Tuning a minibinder against a peptidylprolyl isomerase

The target was a peptidylprolyl isomerase, possibly a single domain of it, with this sequence: MFRTSITRIARFNQLTPSISTIRPFSQTVARMTIPSLPGLQVEVTQEGSGVETKRGDTIDVHYTGTLTDGKKFDSSRDRNSPLTFTVGSGQVIKGWDEGLLGMKVGEKRILTIAPALGYGARGVGGVIPPNATLIFDTELVAIK

The starting design was a helical minibinder of 70 residues: ETAAEFYRRNPEAFVEYLVDAGLSEERARRIVRLLMRNSGIFKEFMFEMLLYNDNQLKKEVERIEELFEQ

Computed backbone of the complex, before any changes:
């Protein structure tokens, strides 16, 4: 170990502005595992901590669902009870099944879901119109 | 207005939703009648319904039907 030279070069080479500002908060790097799927946009709005969700995990999620005009169509928060489901297993609309992978407890995500990954041309009568883009403000409450 | 509030007030729309998901009209009317008579099960069903895809929705309908076949 060449103490001084390698230390300076390694220091410079590891010169992250993280010298104090970016050190291990590279947990934001976990955001780079955000799912990529045509028609799905995922924006992390609050970081969480701990392990990431994987396919087959049973998870508790709080959400508020709105249409692109801002009209709310559902919210677990109004019921004070998160939705429990097994992610990545084909139980829920595709946008959720993919958009909630790689998520940590306490993390919040806005999912913007094209109709093909939601309810398509059919919609949900009286609630979600045909060909609707869905916006979900989600929070991972627990991995069970 | 939530989906649960809407469909509780509009059972014919609920029948149509189930038909669109692939149930026969007769079966959809039967399950809606069962759910309207059992508010706790209705609540749980509607709590999950909007997030379920059609295949999972049909599985849940089957589970409810089995509960009432006894």
């Amino acid at each position: 170990m060449f103490r001084t030279s390698i230390t300076r070069i390694a220091r410079f080479n590891q010169l992250t502005p993280s010298i104090s500002t970016i050190r291990p908060f590279s947990q934001t790097v976990a955001r780079m595992t955000i799912p990529s799927l045509p028609g799905l946009q995922v924006e992390v709005t609050q970081e969480g901590s701990g392990v990431e969700t994987k396919r087959g995990d049973t998870i508790d999620v709080h959400y508020t669902g709105t249409l692109t005009d801002g009209k709310k169509f559902d919210s677990s928060r109004d019921r004070n009870s998160p939705l429990t489901f097994t992610v990545g297993s084909g139980q829920v609309i595709k946008g959720w099944d993919e958009g909630l992978l790689g998520m940590k407890v306490g993390e919040k995500r806005i999912l913007t879901i094209a109709p093909a990954l939601g309810y398509g041309a059919r919609g949900v009568g009286g609630v979600i119109p045909p060909n609707a883009t869905l916006i979900f403000d989600t929070e991972l409450v627990a991995i069970k | 207005e939530t989906a649960a509030e809407f469909y509780r007030r509009n059972p014919e729309a609920f029948v149509e939703y189930l038909v669109d998901a692939g149930l026969s009209e007769e079966r959809a009317r039967r399950i809606v009648r069962l759910l309207m008579r059992n508010s706790g099960i209705f609540k749980e069903f509607m709590f999950e319904m909007l997030l379920y895809n059609d295949n999972q929705l049909k599985k849940e309908v089957e589970r409810i039907e089995e509960l009432f076949e006894q």

The binder sat with helix 4 across a largely hydrophobic pocket. Its L51 reached target Y63, L83, I93, W96 and F136, with L50 alongside, and the following loop ran past target G90, Q91 and V92. Binder helices 1 and 2 covered the target loop from R122 to V127.

All structures and outcomes here were computed, and none was confirmed by experiment. Each candidate was made by mutating the best design so far, the template, and was compared with it.

1. L50A shortened a helix 4 leucine that lay against target D74 and V124 and hydrogen-bonded through its backbone to target Y119. The variant was predicted to bind more weakly than the template. It could not be placed reliably on the target, so there were no new contacts to read. A methyl group probably left too much of the leucine's space empty.

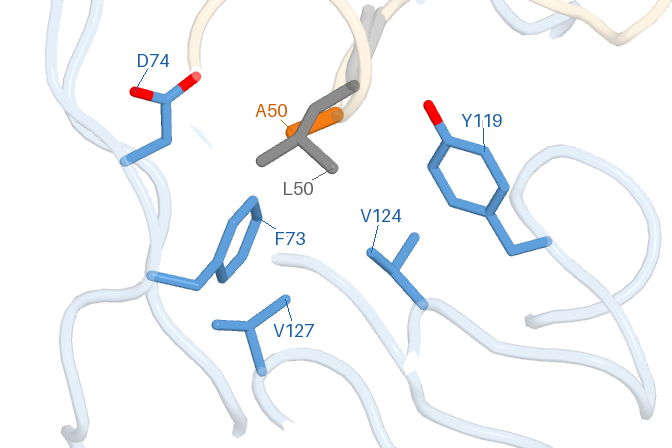
L50A beside target F73, D74, Y119 and V124, with the old side chain gray, the new one orange and target residues blue. Dashes in these pictures mark polar contacts in a single prediction; the text goes by what most predictions agree on, which may be fewer bonds.

2. L50R+D54L put a positive charge at the same leucine and removed a helix 5 aspartate that formed a salt bridge with target R122. In the model, the pair seemed to disfavor complex formation. Again no dependable pose emerged. Burying arginine or losing the salt bridge could each have been costly, and this candidate did not separate them.

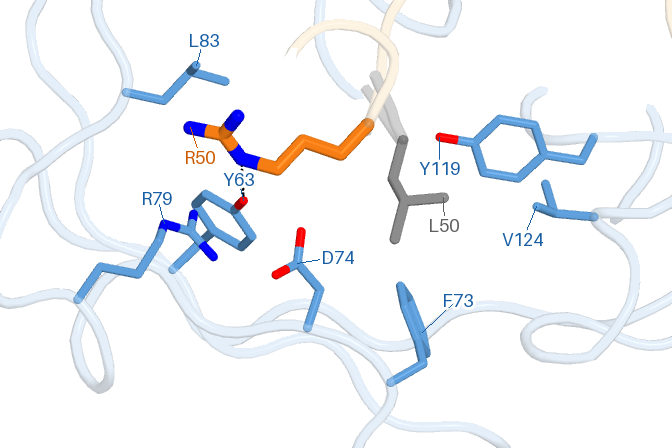
L50R among target Y63, F73, D74, R79, Y119 and V124.

3. F47E replaced a helix 4 phenylalanine that rested against target R79. The modelled binder held the target about as firmly as before, and the template stayed. The glutamate kept the contact and added a salt bridge to R79. An ion pair must pay for the water it displaces, which may be why it did no better than the ring.

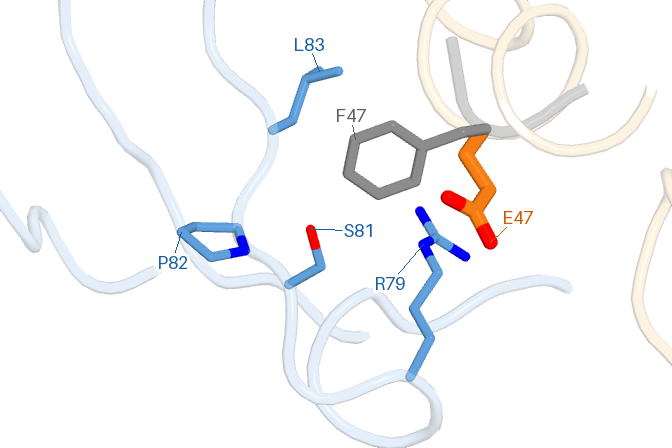
F47E near target R79, S81, P82 and L83.

4. L50I moved the branch point of the leucine lying against target D74 and V124. Predicted binding was on par with the template, so leucine remained. Isoleucine preserved those contacts and the backbone bond to Y119, and also reached target F73. Given the alanine result, the site appeared to need aliphatic bulk more than an exact shape.

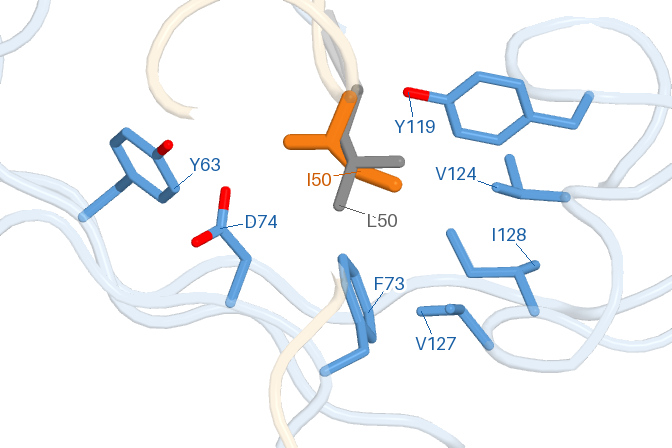
L50I with target F73, D74, Y119, V124 and V127.

5. A13Y+L51I enlarged a helix 2 alanine that had no consistent target contact and reshaped the leucine in the pocket lined by target Y63, L83, I93, W96 and F136. The pair was predicted to favor complex formation and became the template. Y13 now lay on target G125. I51 traded its packing against I93 for V92, keeping the other pocket contacts and the backbone bond to I93. Glycine offers a ring an open surface, and isoleucine may have fitted the pocket better, but neither mutation was tested alone.

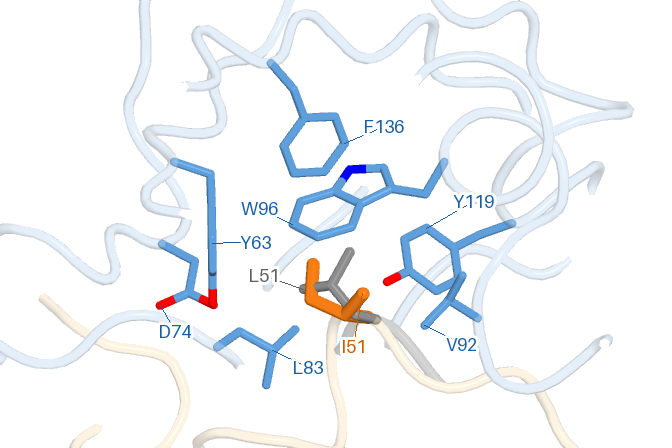
L51I surrounded by target Y63, L83, V92, W96 and F136.

6. F47G stripped away the phenylalanine side chain resting on target R79. The binder was computed to hold the target more firmly, and the mutation was carried forward. G47 only grazed target Y63, R79 and L83. Elsewhere, binder A3 gained a backbone hydrogen bond with target F73 and binder F6 reached target V127, while binder D20 stopped packing against target R122. Glycine usually destabilizes a helix, but here the extra room may have let the binder settle in a way that neither phenylalanine nor glutamate allowed.

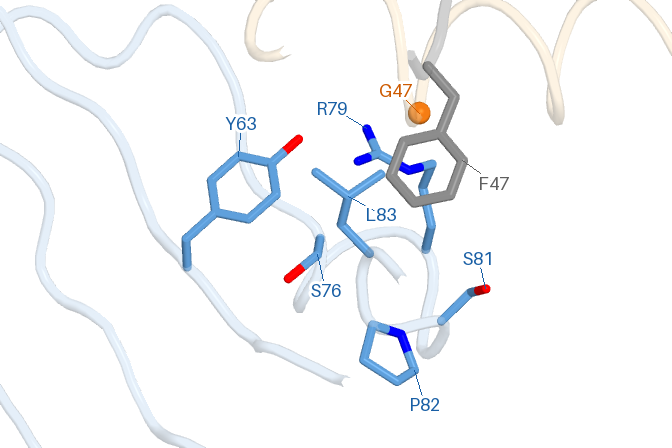
F47G near target Y63, R79, S81 and L83.

7. Y17E put an acid in place of a helix 2 tyrosine that leaned on target V124. The variant was expected to bind more strongly and became the template. E17 still touched V124 and now hydrogen-bonded to the backbone of target G125. Binder K43, E44 and M49 gained hydrogen bonds to target R79, S81 and R3, respectively. Binder Y13, D20 and E48 lost their contacts with target G126, R122 and L83. A carboxylate plausibly suited this loop, with its accessible backbone and nearby arginine.

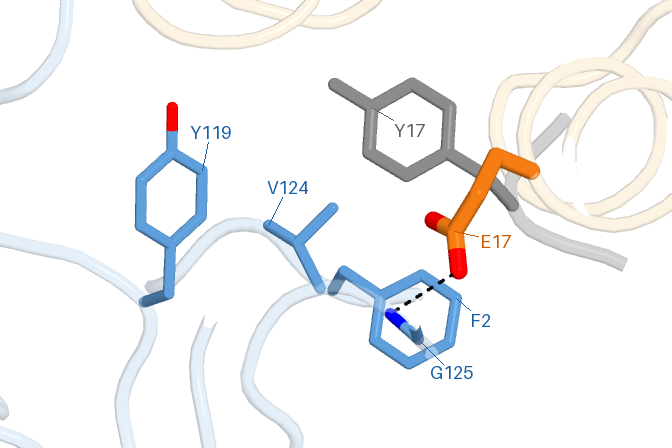
Y17E beside target Y119, V124 and G125.

8. E17R+N53H reversed the charge of the glutamate at target V124 and G125, and replaced a loop asparagine that hydrogen-bonded to the backbones of target G90 and Q91. The pair seemed to disfavor the modelled complex. R17 lost the glutamate's contacts and came close to target R122. H53 kept the Q91 backbone bond, exchanged the G90 bond for one to V92, and lay along target G90 to I93. Repulsion between the arginines was a likely cause, although a cost from histidine could not be excluded.

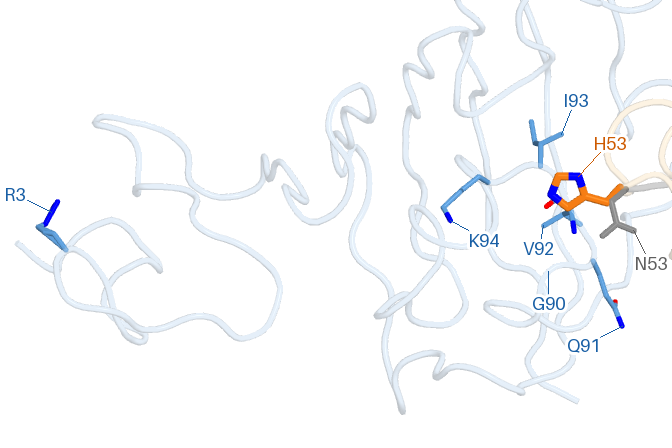
N53H alongside target G90, Q91, V92, I93 and K94.

9. D20E+N53E lengthened a helix 2 aspartate, by then only brushing target M1 and F2, and put an acid in place of the asparagine bonded to target G90 and Q91. The modelled binder held the target more firmly, and both mutations entered the template. E20 just reached target R122. E53 gave up the G90 bond but kept the Q91 backbone bond and lay against Q91 and V92. Binder Y13 gained contact with target G125 and G126, while binder M49 and D54 let go of target R3. Added negative charge near target K94 may have helped, but the contacts did not show which mutation mattered.

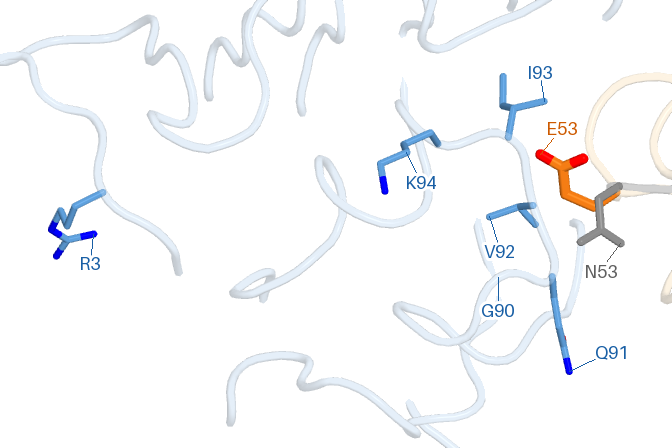
N53E alongside target G90, Q91, V92 and K94.

10. E53L made that loop position hydrophobic, replacing the glutamate that lay against target Q91 and V92. Predicted binding was far weaker than the template's. The binder no longer had a well-defined position on the target. Leucine could in principle make the same backbone bond, so the loss suggested that the side chain itself needed to be polar.

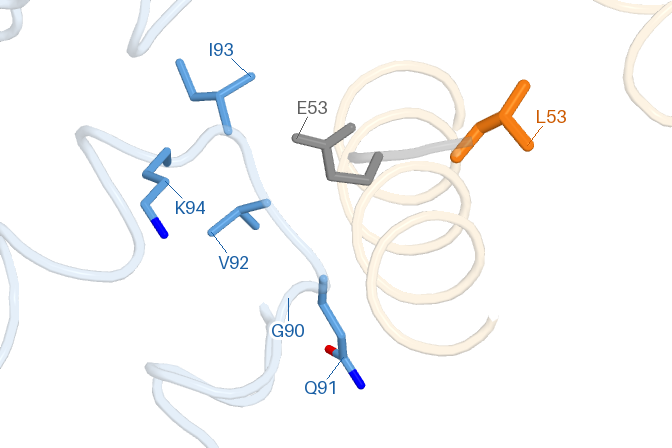
E53L, overlaid on the template's pose, with target G90, Q91, V92 and K94.

11. E1Q+R9E neutralized the binder's first residue, which brushed target K72 and F73, and reversed a helix 1 charge with no lasting target contact. In the prediction, the pair left complex formation essentially unaffected, and neither was kept. Q1 still grazed K72, E9 found no steady partner, and binder Y13 slipped off target G126. Both mutated positions appeared peripheral in this pose.

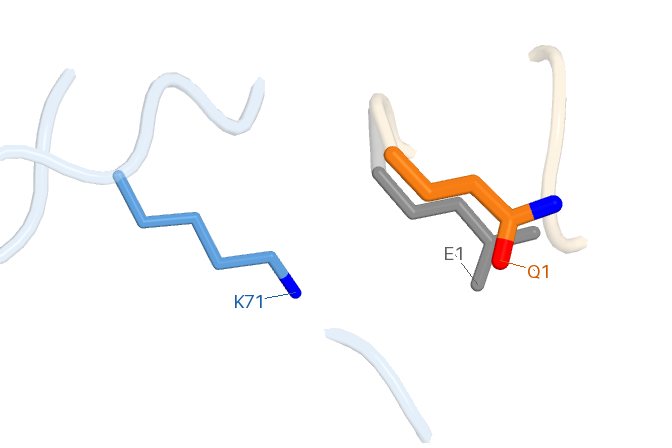
E1Q near target K71.

12. E1Q+L50E combined the same mutation near target K72 and F73 with an acid in place of the leucine against target D74 and V124. The binder was computed to hold the target far less firmly. No trustworthy pose was found. A carboxylate in a largely nonpolar site next to D74 would be expected to be costly, but the accompanying E1Q prevented a clean attribution.

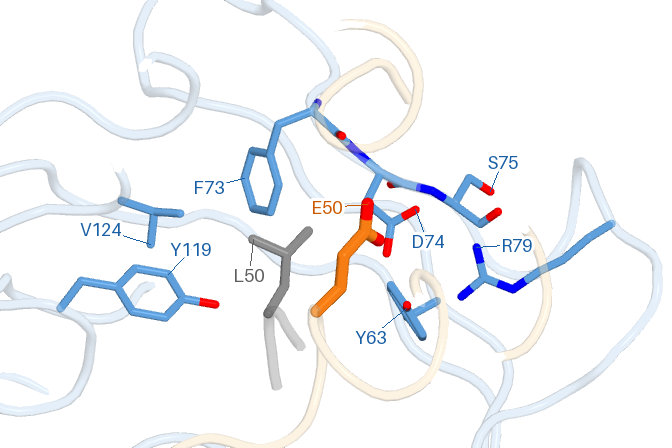
L50E, overlaid on the template's pose, among target Y63, F73, D74, Y119 and V124.

13. A3W+F6Y enlarged two helix 1 residues. A3 had a backbone bond with target F73 and touched V127, while F6 covered target G126 and V127. The variant was predicted to bind far more weakly. W3 still met V127 but lost the F73 bond, and Y6 made no consistent contact. Binder Y13 also left target G125 and G126, and binder K43 lost its bond to target R79. The indole, the added hydroxyl or both may have pushed helix 1 out of a close fit.

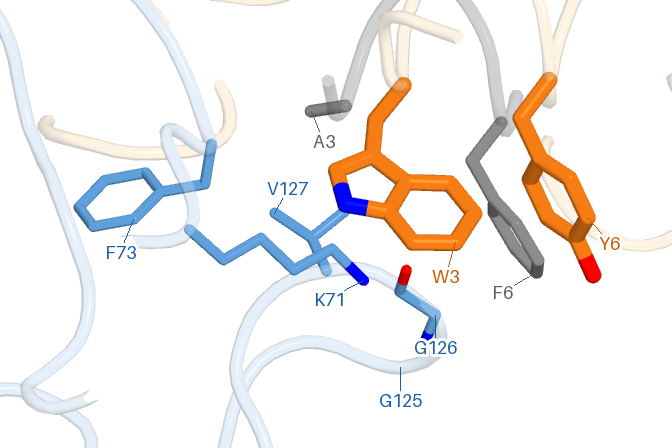
A3W+F6Y with target F73, G125, G126 and V127.

14. E1Q, this time alone, changed the glutamate that brushed target K72 and F73. It seemed to strongly disfavor the modelled complex. Q1 had no steady contact. Binder Y13 lost target G125 and G126 and binder E44 lost target S81, while binder I51 gained contacts with target Y63 and Y119. These shifts did not explain so large a drop, especially as E1Q had been tolerated alongside R9E. The result also meant that L50E could not take sole blame for candidate 12.

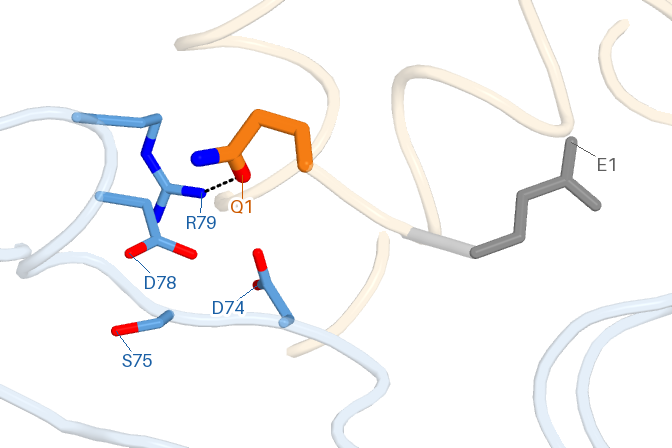
E1Q, with the template binder overlaid on the new pose, near target D74, S75, D78 and R79.

15. E17W replaced the glutamate that touched target V124, bonded to the G125 backbone and, in this template, formed a salt bridge with R122. The modelled binder held the target far less firmly. W17 lay against target Y119, R122 and V124 but made neither polar interaction. Binder K43 and E44 lost their hydrogen bonds, although binder Y7, I51 and D54 gained contacts. With tyrosine also ranking below glutamate, aromatic packing seemed a poor substitute for a carboxylate here.

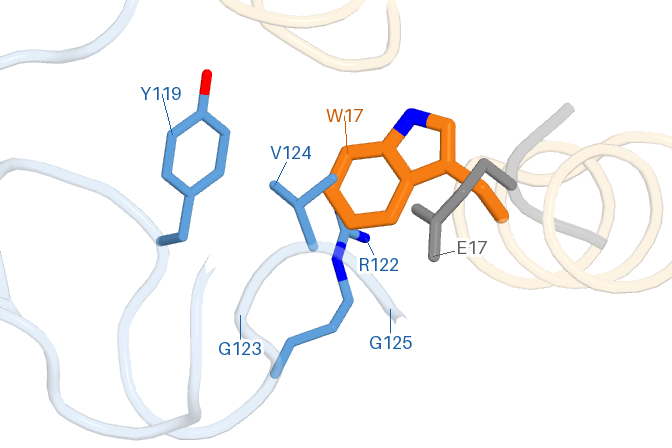
E17W against target Y119, R122, V124 and G125.

16. Q56K introduced a positive charge at a helix 5 glutamine that touched target Q91. Binding was predicted to match the template's, which was retained. K56 kept that contact, added a hydrogen bond to Q91 and reached target F85. At the rim, such interactions probably competed with water and yielded little.

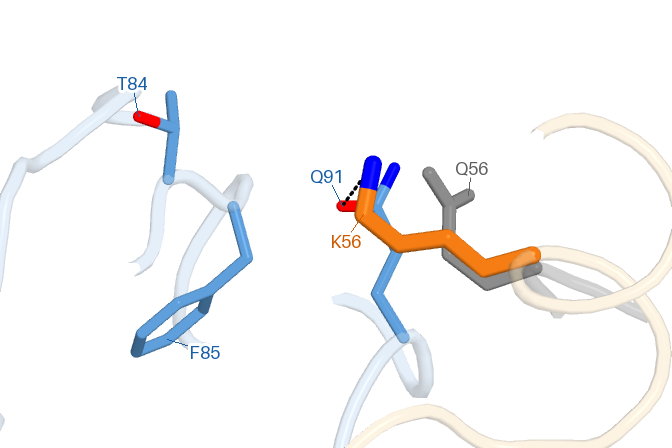
Q56K beside target T84, F85 and Q91.

17. E44D shortened a helix 4 acid that hydrogen-bonded to target S81. Computed complex formation seemed unaffected, and the template stood. D44 kept the bond and added a salt bridge with target R79, while binder Y13 lost contact with target G125 and G126. The changes may have offset each other, though an R79 salt bridge had also brought no gain with F47E.

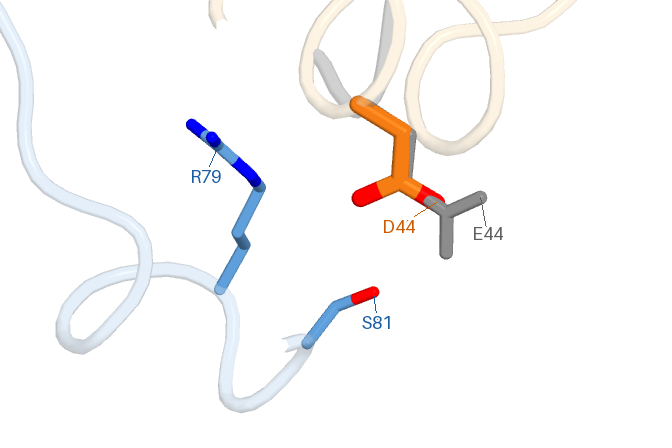
E44D with target R79 and S81.

18. E1N put a short amide in place of the glutamate that brushed target K72 and F73. The binder was predicted to hold the target about as firmly, and the mutation was not adopted. N1 made no lasting contact. Since asparagine removed the same charge as glutamine, charge loss alone could not readily account for the E1Q result.

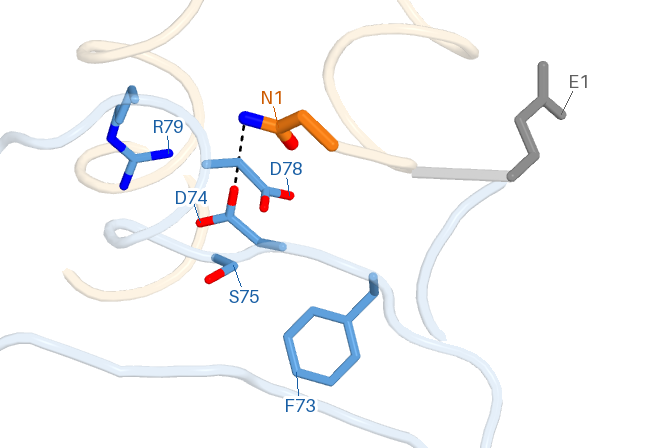
E1N, with the template binder overlaid on the new pose, near target F73, D74, D78 and R79.

The best design overall was candidate 9, carrying A13Y+Y17E+D20E+F47G+L51I+N53E. It had a confidently modelled interface and was predicted to bind far better than the start. Its sequence was: ETAAEFYRRNPEYFVEELVEAGLSEERARRIVRLLMRNSGIFKEFMGEMLIYEDNQLKKEVERIEELFEQ

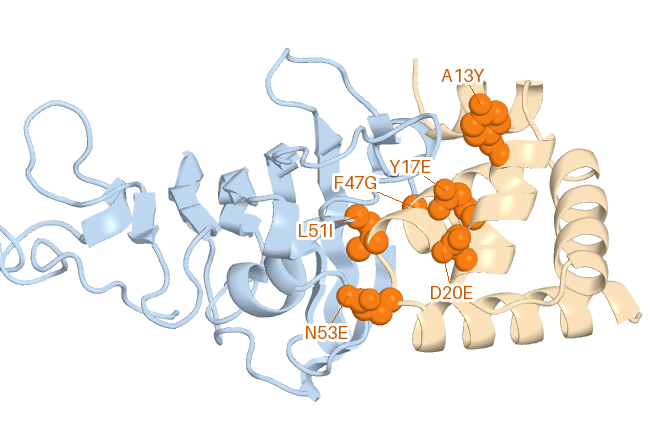
The whole final complex, with the target pale blue, the binder pale orange and the side chains that differ from the start as orange spheres.

For this target, the predictions favored a branched aliphatic core at binder positions 50 and 51. Leucine or isoleucine served at 50, against target D74 and V124, and I51 filled the pocket of target L83, V92, W96 and F136 while bonding to the I93 backbone. Glycine was preferred at 47. Glutamate was favored at 17, facing target R122, V124 and G125, and a polar residue at 53, where E53 paired with the target Q91 backbone. Binder A3, F6, Y7 and Y13 covered the target's G125 to V127 stretch, and binder Y52 lay against target L83 and V92.

The predictions argued against alanine at 50, leucine at 53, tryptophan at 17 and enlarging 3 and 6 together. Charge at 50 and arginine at 17 also looked unfavorable, though they were tested only in pairs, and glutamine at 1 carried an unexplained risk. Extra salt bridges to target R79, or an extra hydrogen bond to target Q91 from position 56, brought no predicted gain.